# Design review of a minibinder against Ribonuclease M5

The target was Ribonuclease M5 from Veillonella.

Target sequence: MLKEVIVVEGKSDIQRIHQAIDADCIATEGFTLRKGVIEQIRVAYEKRGIIILTDPDTAGERIRRVLTKKFPNAQHAFVPRDEAYANDDIGIEQASPESIIKALSVLHTESLVSSEEFTMADLVRHGLSGFPNSADKRAAVGAALGIGYGNGKQFLYRLNHYGISRDEYEQAVSRC

Starting binder sequence: SKEAEIRRLEGNLRRIYAILLFQGRKYREYKDVDEEEAAAAKKNLALLFRLYAEQREKLRRAKQ

Predicted complex (target, then binder):
Amino acid sequence: MLKEVIVVEGKSDIQRIHQAIDADCIATEGFTLRKGVIEQIRVAYEKRGIIILTDPDTAGERIRRVLTKKFPNAQHAFVPRDEAYANDDIGIEQASPESIIKALSVLHTESLVSSEEFTMADLVRHGLSGFPNSADKRAAVGAALGIGYGNGKQFLYRLNHYGISRDEYEQAVSRC
Amino acid sequence: SKEAEIRRLEGNLRRIYAILLFQGRKYREYKDVDEEEAAAAKKNLALLFRLYAEQREKLRRAKQ
């Protein structure tokens, strides 16, 4: 049994996770975080810690942001967008057990204080911003770093707030 | 900080180990019952061993 409680969007996501690991899960069941669900998550956060694993889409990232404001020490798991996609649908329920295992094996905690290690100049220099293929390259590098996909500003924010070292960044860029 | 990174890496190792135990039980359960499930579990075990080794090496470096 995993120590932490996994927070997901729906019951189908829970069933998919249970194919990979014995873990307690809480489903948010959509955009609106009902007070009862928030209290469930708060109890888990205080007693065991939580892992936020939401869909790699706009809705999932919005839920992640709201939960992070309420639970700043939450740990974050990211399934790459292309590993959670099937039949024009994006969701953790579409991900293989392998993808879920990778996402849960190496987690990040968001720091409230920027490392100030990375700048937009880094992204431009490495083709991650300002070029026609930058979005694809950000997706690939984000997957390698385990920080998911984001636009240039979101990606830079994660580099500076998820404890990514210069060496890790350089290695990820070189492989992609 | 160095201490925070060490705690994160130790957490990763504990979590990978828990997943290893689960996938190991799945492999043993399906080994002679369902070849596809056993093969999937075996593939996941190989992945987990690699991830464990990578995080253990990072932890070793972080402590130096």

All structures and binding effects described here were predicted by computation, and none was measured.

Variant 1. A4->E + D32->G changed a residue in the binder's first helix and another in its loop, neither in regular contact with the target. The variant ranked better than the starting design and became the parent, the design on which further substitutions were made. Neither new residue engaged the target, so contacts did not explain the gain. An effect on the binder's own fold was possible, but neither substitution could be credited alone.

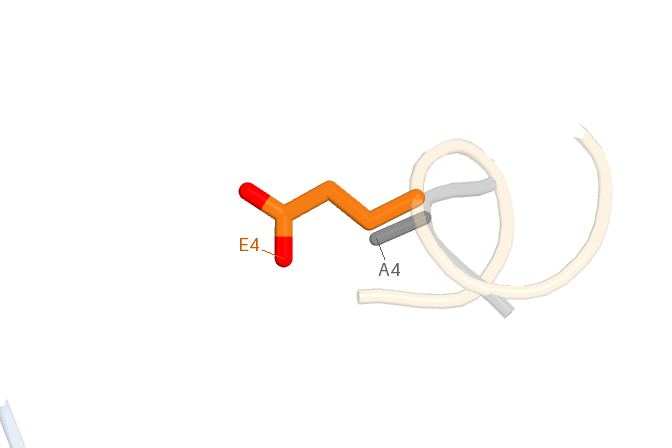
A4->E, with no target residue near enough to draw; close-ups show the old side chain in gray, the new one in orange and target residues in blue. Only one of the repeated predictions is pictured each time, with dashes for its possible hydrogen bonds; the discussion ignores those that don't recur across predictions.

Variant 2. I16->E + N44->F altered both helices: I16 in the first had rested against target S105, and N44 in the second against target I101. Predicted affinity decreased sharply, and the parent was kept. The variant could not be placed reliably on the target. Burying a charge at position 16 or crowding position 44 with a rigid ring might have been responsible.

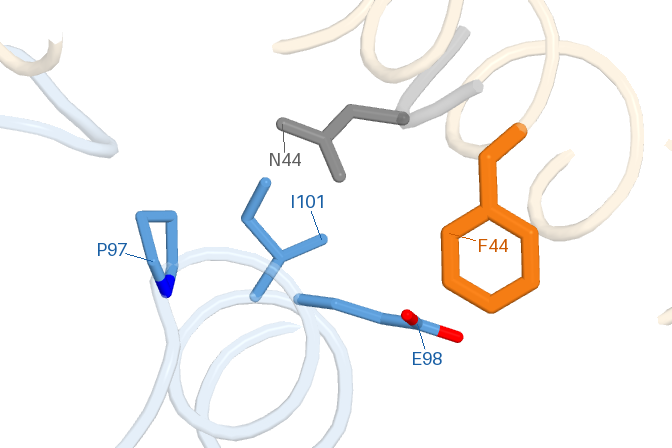
N44->F near target P97, E98 and I101, with the variant superimposed on the parent's pose.

Variant 3. N44->R replaced only the asparagine beside target I101. This was predicted to be advantageous and was carried forward. R44 lay along target P97, E98 and I101 and formed a salt bridge with E98, which binder K43 gave up. Binder N12 also gained contact with target S105, and binder Q23 a hydrogen bond to the backbone of target Q19. Arginine probably suited the site because its long stem could cover nonpolar surface while its tip reached the acid.

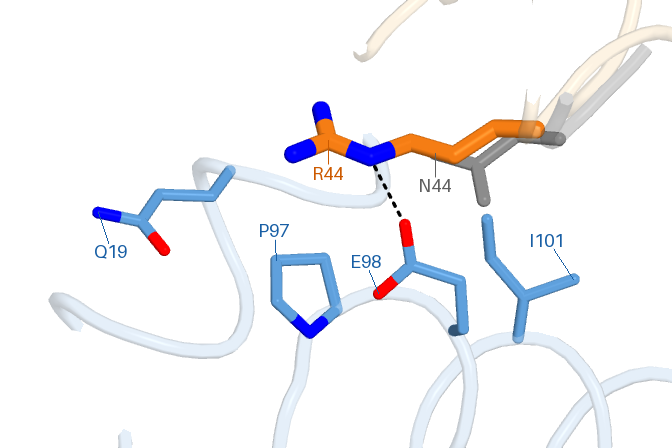
N44->R with target Q19, P97, E98 and I101.

Variant 4. E5->R reversed a first-helix charge that had sat near the similarly negative target E168. The ranking was essentially unchanged, and the substitution was not adopted. R5 made a salt bridge with target E168, but binder R8 lost its hydrogen bond to the backbone of target L107. The gain and the loss may have cancelled.

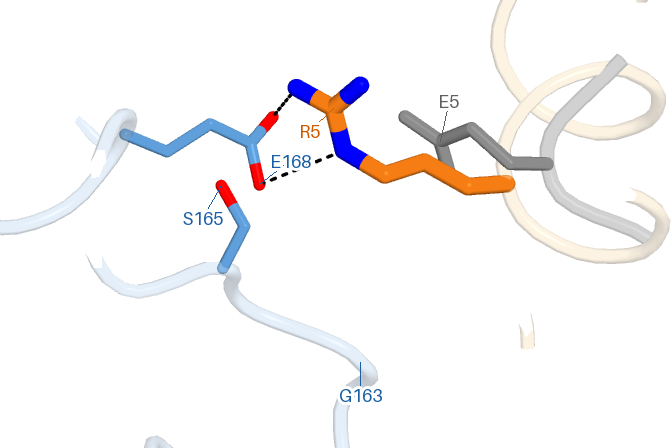
E5->R with target G163, S165 and E168.

Variant 5. E5->R + R15->A paired the same reversal near target E168 with a truncation further along the first helix. R15 had contacted target L2 and L107, formed a salt bridge with target E4 and hydrogen-bonded to the backbone of target L104. Predicted affinity increased, and both substitutions entered the parent. R5 now met target S165, while A15 only grazed the leucines. Binder I19 reached target L104, and binder R8 settled against target L107, moving its backbone hydrogen bond to target G163. Since E5->R alone had been neutral, R15->A appeared to make the difference, at least alongside R5. Removing a bulky charge from among the leucines may have let the helix seat better.

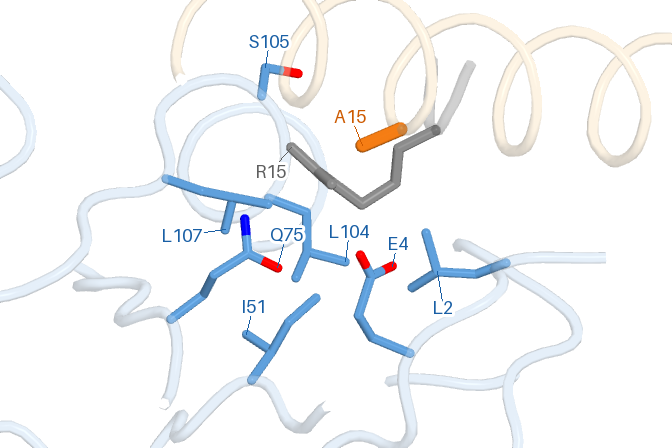
R15->A with target residues including L2, E4, L104 and L107.

Variant 6. I19->F + L51->H exchanged two aliphatic residues: I19 had touched target I21, I101 and L104, and L51, in the second helix, target K102 and S105. The pair ranked far worse and was dropped. F19 reached target L2 but lost I101. H51 kept the leucine's partners, although binder L47 lost target K102. The phenyl ring may have fitted the hydrophobic patch poorly, or histidine may have been too polar for its site.

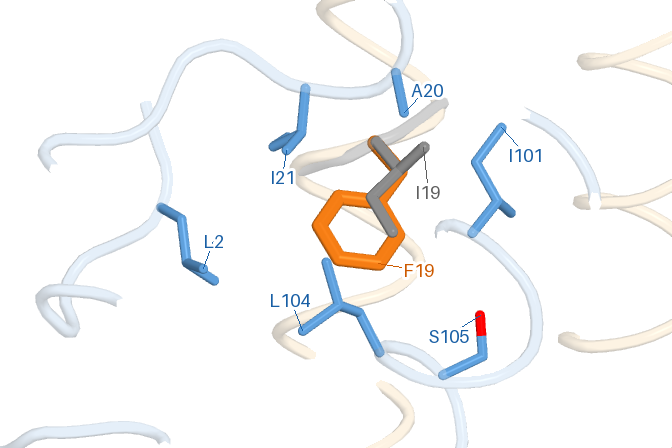
I19->F with target residues including L2, I21, I101 and L104.

Variant 7. I16->H put a polar ring where isoleucine had leaned on target S105. The substitution was predicted to be severely damaging, so I16 stayed. H16 hydrogen-bonded to S105, binder Q55 bonded to that serine's backbone, and binder N12 shifted its packing from target S105 to L107. The added hydrogen bonds apparently could not repay the loss of a snug nonpolar contact and the cost of stripping water from histidine.

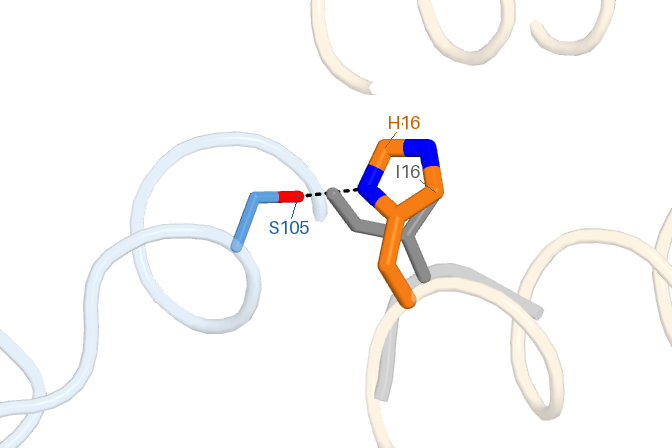
I16->H beside target S105.

Variant 8. R8->L + R61->G removed an arginine from each helix. R8 had lain against target L107 and H108, with a hydrogen bond to the G163 backbone and a salt bridge to E168; R61 had only brushed target Q171. A large decrease in predicted affinity left the parent in place. Neither replacement held a contact, and binder R5, I19 and Q23 lost their links to target S165, L104 and Q19, respectively. Losing R8 seemed the likelier cause, though glycine could also have weakened the second helix.

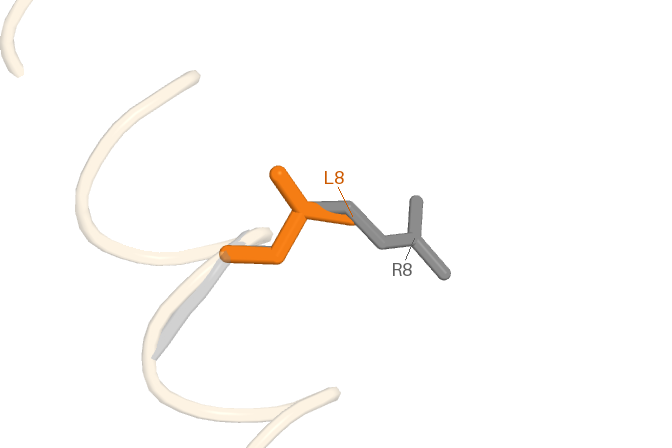
R8->L, with the parent superimposed on the variant's pose and no target residue near enough to draw.

Variant 9. R25->P + Q55->M replaced a first-helix arginine that had paired with target D22 and a second-helix glutamine that had skimmed target S105 and V106. The variant ranked worse and was set aside. The salt bridge disappeared, M55 scarcely reached target S105, and binder I19 lost target L104. The missing charge pair and proline's disruption of a helix were plausible causes, although Q55->M was not tested separately.

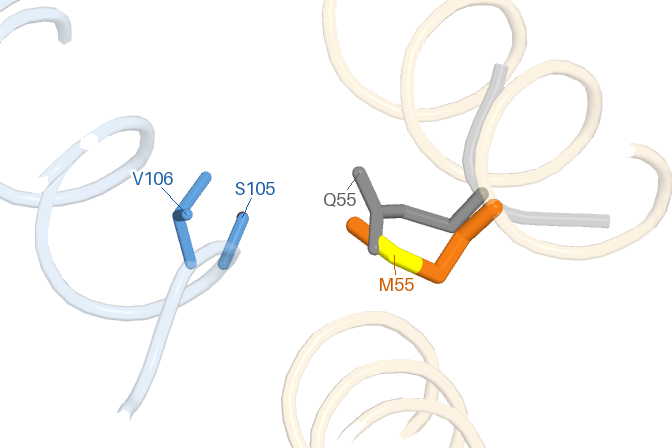
Q55->M with target S105 and V106.

Variant 10. R44->Q + L48->F changed adjacent turns of the second helix. Both old residues had contacted target I101, and R44 had also covered P97 and paired with E98. The combination was predicted to be highly damaging and was discarded. No dependable binding arrangement emerged. Glutamine would have forfeited the salt bridge, and phenylalanine might have crowded target I101, but this variant could not separate the effects.

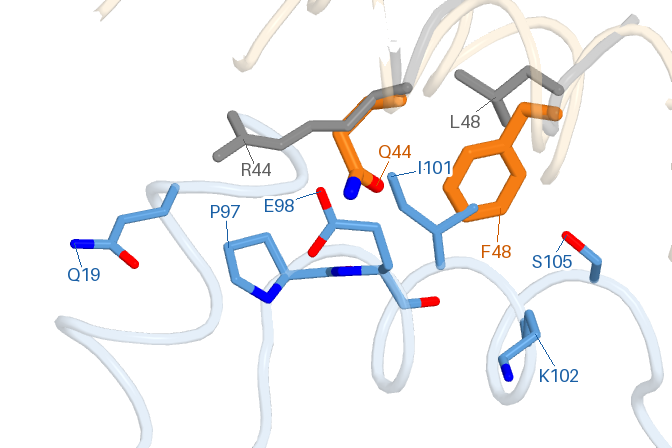
R44->Q + L48->F superimposed on the parent's pose, with target residues including P97, E98, I101 and K102.

Variant 11. F49->M + K58->A also fell in the second helix, where F49 had made no lasting target contact and K58 only a marginal one with target E168. Both were predicted to be tolerated, with no clear gain, and the parent remained. Neither new residue engaged the target, suggesting that these positions contributed little to the interface.

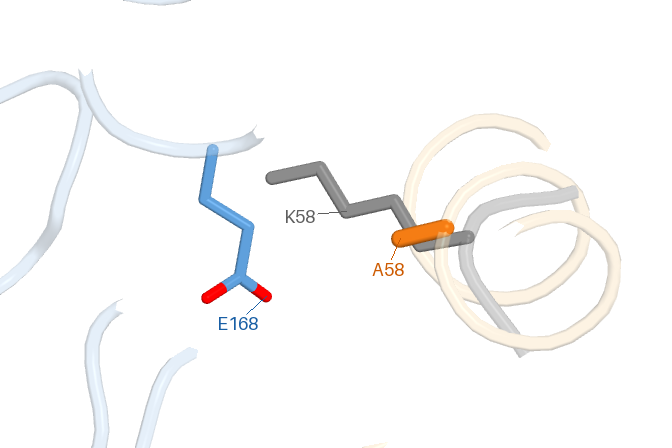
K58->A with target E168.

Variant 12. I16->N + F22->S introduced small polar residues into the first helix, where I16 had touched target S105 and F22 had spread across target A20, I21 and D22. Predicted affinity decreased greatly, and neither was kept. N16 hydrogen-bonded to target S105, while S22 touched target I21 and bonded to the D22 backbone but did not cover A20. Binder R8 also lost its packing against target L107. New hydrogen bonds again seemed a poor exchange for nonpolar coverage.

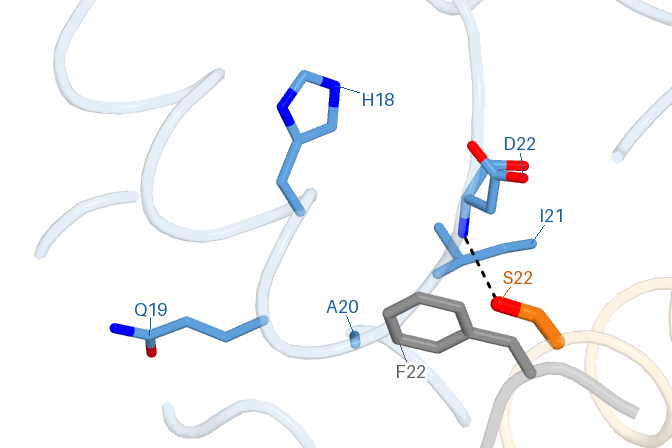
F22->S with target H18, Q19, A20, I21 and D22.

Variant 13. F22->Y added a hydroxyl to the ring lying over target A20, I21 and D22. It ranked about level with the parent, which retained F22. Y22 preserved those contacts and added a hydrogen bond to the backbone of target H18. The ring probably supplied most of the benefit, with the new bond merely replacing one to water.

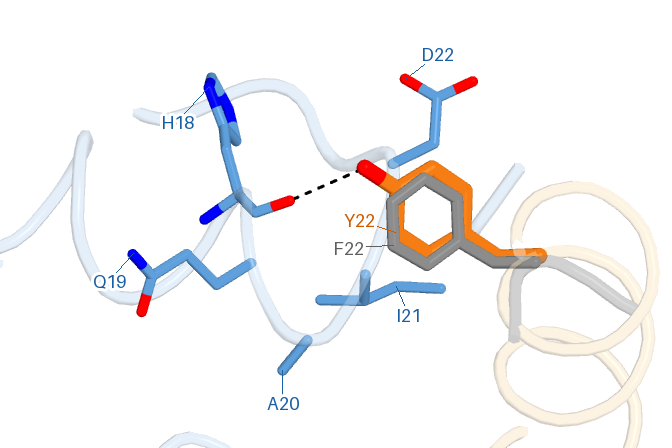
F22->Y with target H18, Q19, A20, I21 and D22.

Variant 14. I19->V + F22->N shrank the residues flanking target I21. I19 had also reached target I101 and L104, and F22 target A20 and D22. The variant ranked far below the parent and was not retained. Its position on the target was too uncertain to assign contacts. Trimming both side chains probably left too little hydrophobic surface, though each one's share was unknown.

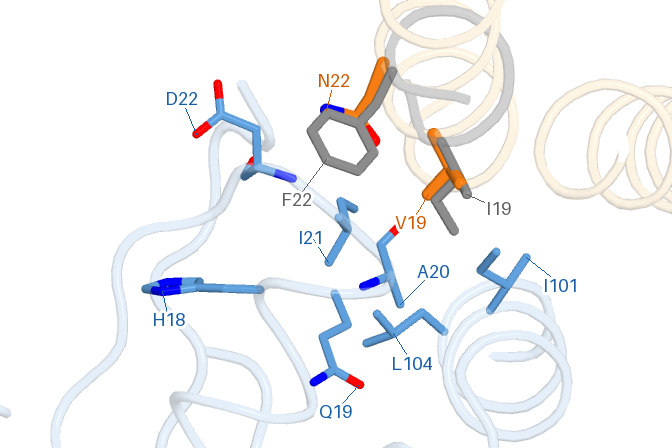
I19->V + F22->N with target residues including A20, I21, D22, I101 and L104.

Variant 15. L48->F, this time alone, enlarged the leucine resting on target I101. Predicted affinity decreased steeply, and L48 was kept. Once more, no reliable complex was obtained. The rigid ring was probably too large for the space beside target I101. This substitution could have accounted for variant 10 by itself, leaving the effect of R44->Q unresolved.

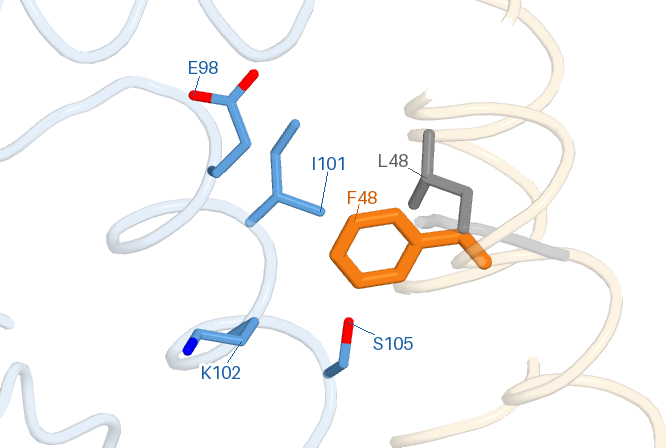
L48->F with target E98, I101, K102 and S105.

Variant 16. R5->N + I16->N placed asparagine at first-helix positions that had contacted target S165 and S105, respectively. The result ranked worse, and the parent stood. N5 only grazed target G163, N16 hydrogen-bonded to target S105, and binder N12 gained packing against target L107. This was consistent with a nonpolar preference at position 16, though R5->N might have contributed. The milder loss than in variant 12 suggested that F22->S had added to the damage there.

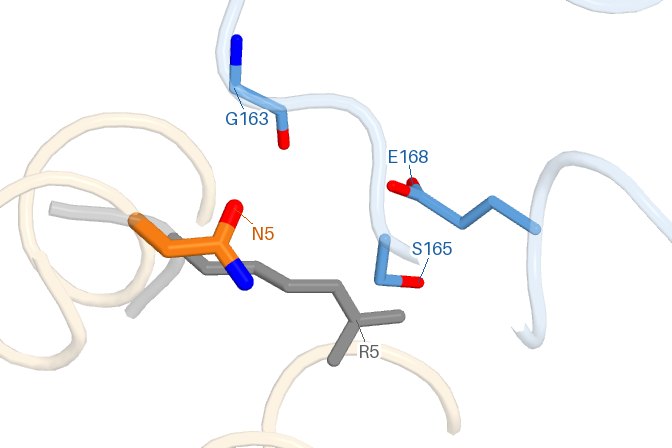
R5->N with target G163, S165 and E168.

Variant 17. I19->M + R61->S changed the isoleucine among target I21, I101 and L104 and the arginine at the fringe of target Q171. Predicted affinity held about steady, and the parent was unchanged. M19 maintained the isoleucine's contacts, while S61 made no stable one. Flexible, nonpolar methionine could presumably adapt to the patch, retaining the contact with target I101 that F19 had lacked.

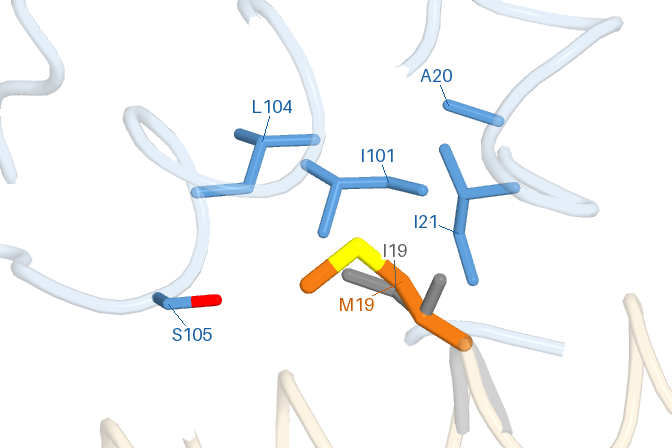
I19->M with target residues including I21, I101 and L104.

The best design overall was variant 5, which carried A4->E + E5->R + R15->A + D32->G + N44->R. It ranked far better than the starting design, and its interface was predicted with confidence.

Final binder sequence: SKEERIRRLEGNLRAIYAILLFQGRKYREYKGVDEEEAAAAKKRLALLFRLYAEQREKLRRAKQ

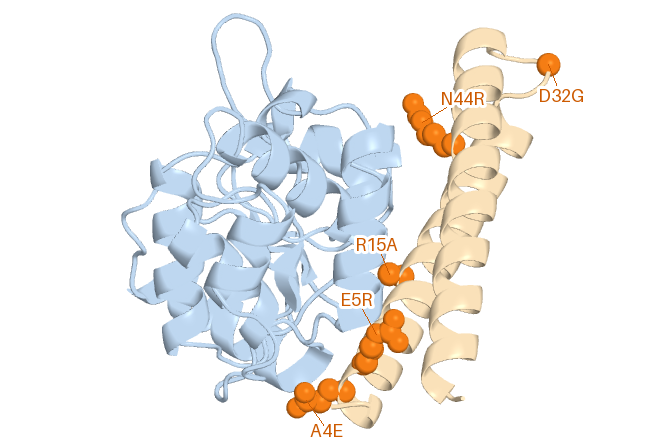
The final complex, with the target in pale blue, the binder in pale orange and side chains that differ from the start as orange spheres.

The predictions favored a closely fitted nonpolar center. On the binder's first helix, this meant isoleucine at 16 against target S105, isoleucine or methionine at 19 against target I21, I101 and L104, and phenylalanine or tyrosine at 22 over target A20 to D22. Alanine was preferred to arginine at 15, at least with R5 present. On the second helix, binder L47, L48 and L51 covered the surface around target I101, K102 and S105, with the clearest evidence for leucine at 48.

Around that center, the favored design placed arginines opposite the target's acids: binder R44 at E98, R8 at E168 and R25 at D22. Only R44 was supported by a single substitution; the evidence for the other two came from pairs. Binder N12 and Q23 hydrogen-bonded to the target backbone but were never varied, while positions 49, 58 and 61 appeared permissive.

The predictions argued against polar residues at binder position 16 and phenylalanine at 48. Paired substitutions also cast doubt on phenylalanine at 19, small polar residues at 22, proline at 25 and histidine at 51. Against this target, they favored keeping well-fitted nonpolar side chains over trading them for extra hydrogen bonds.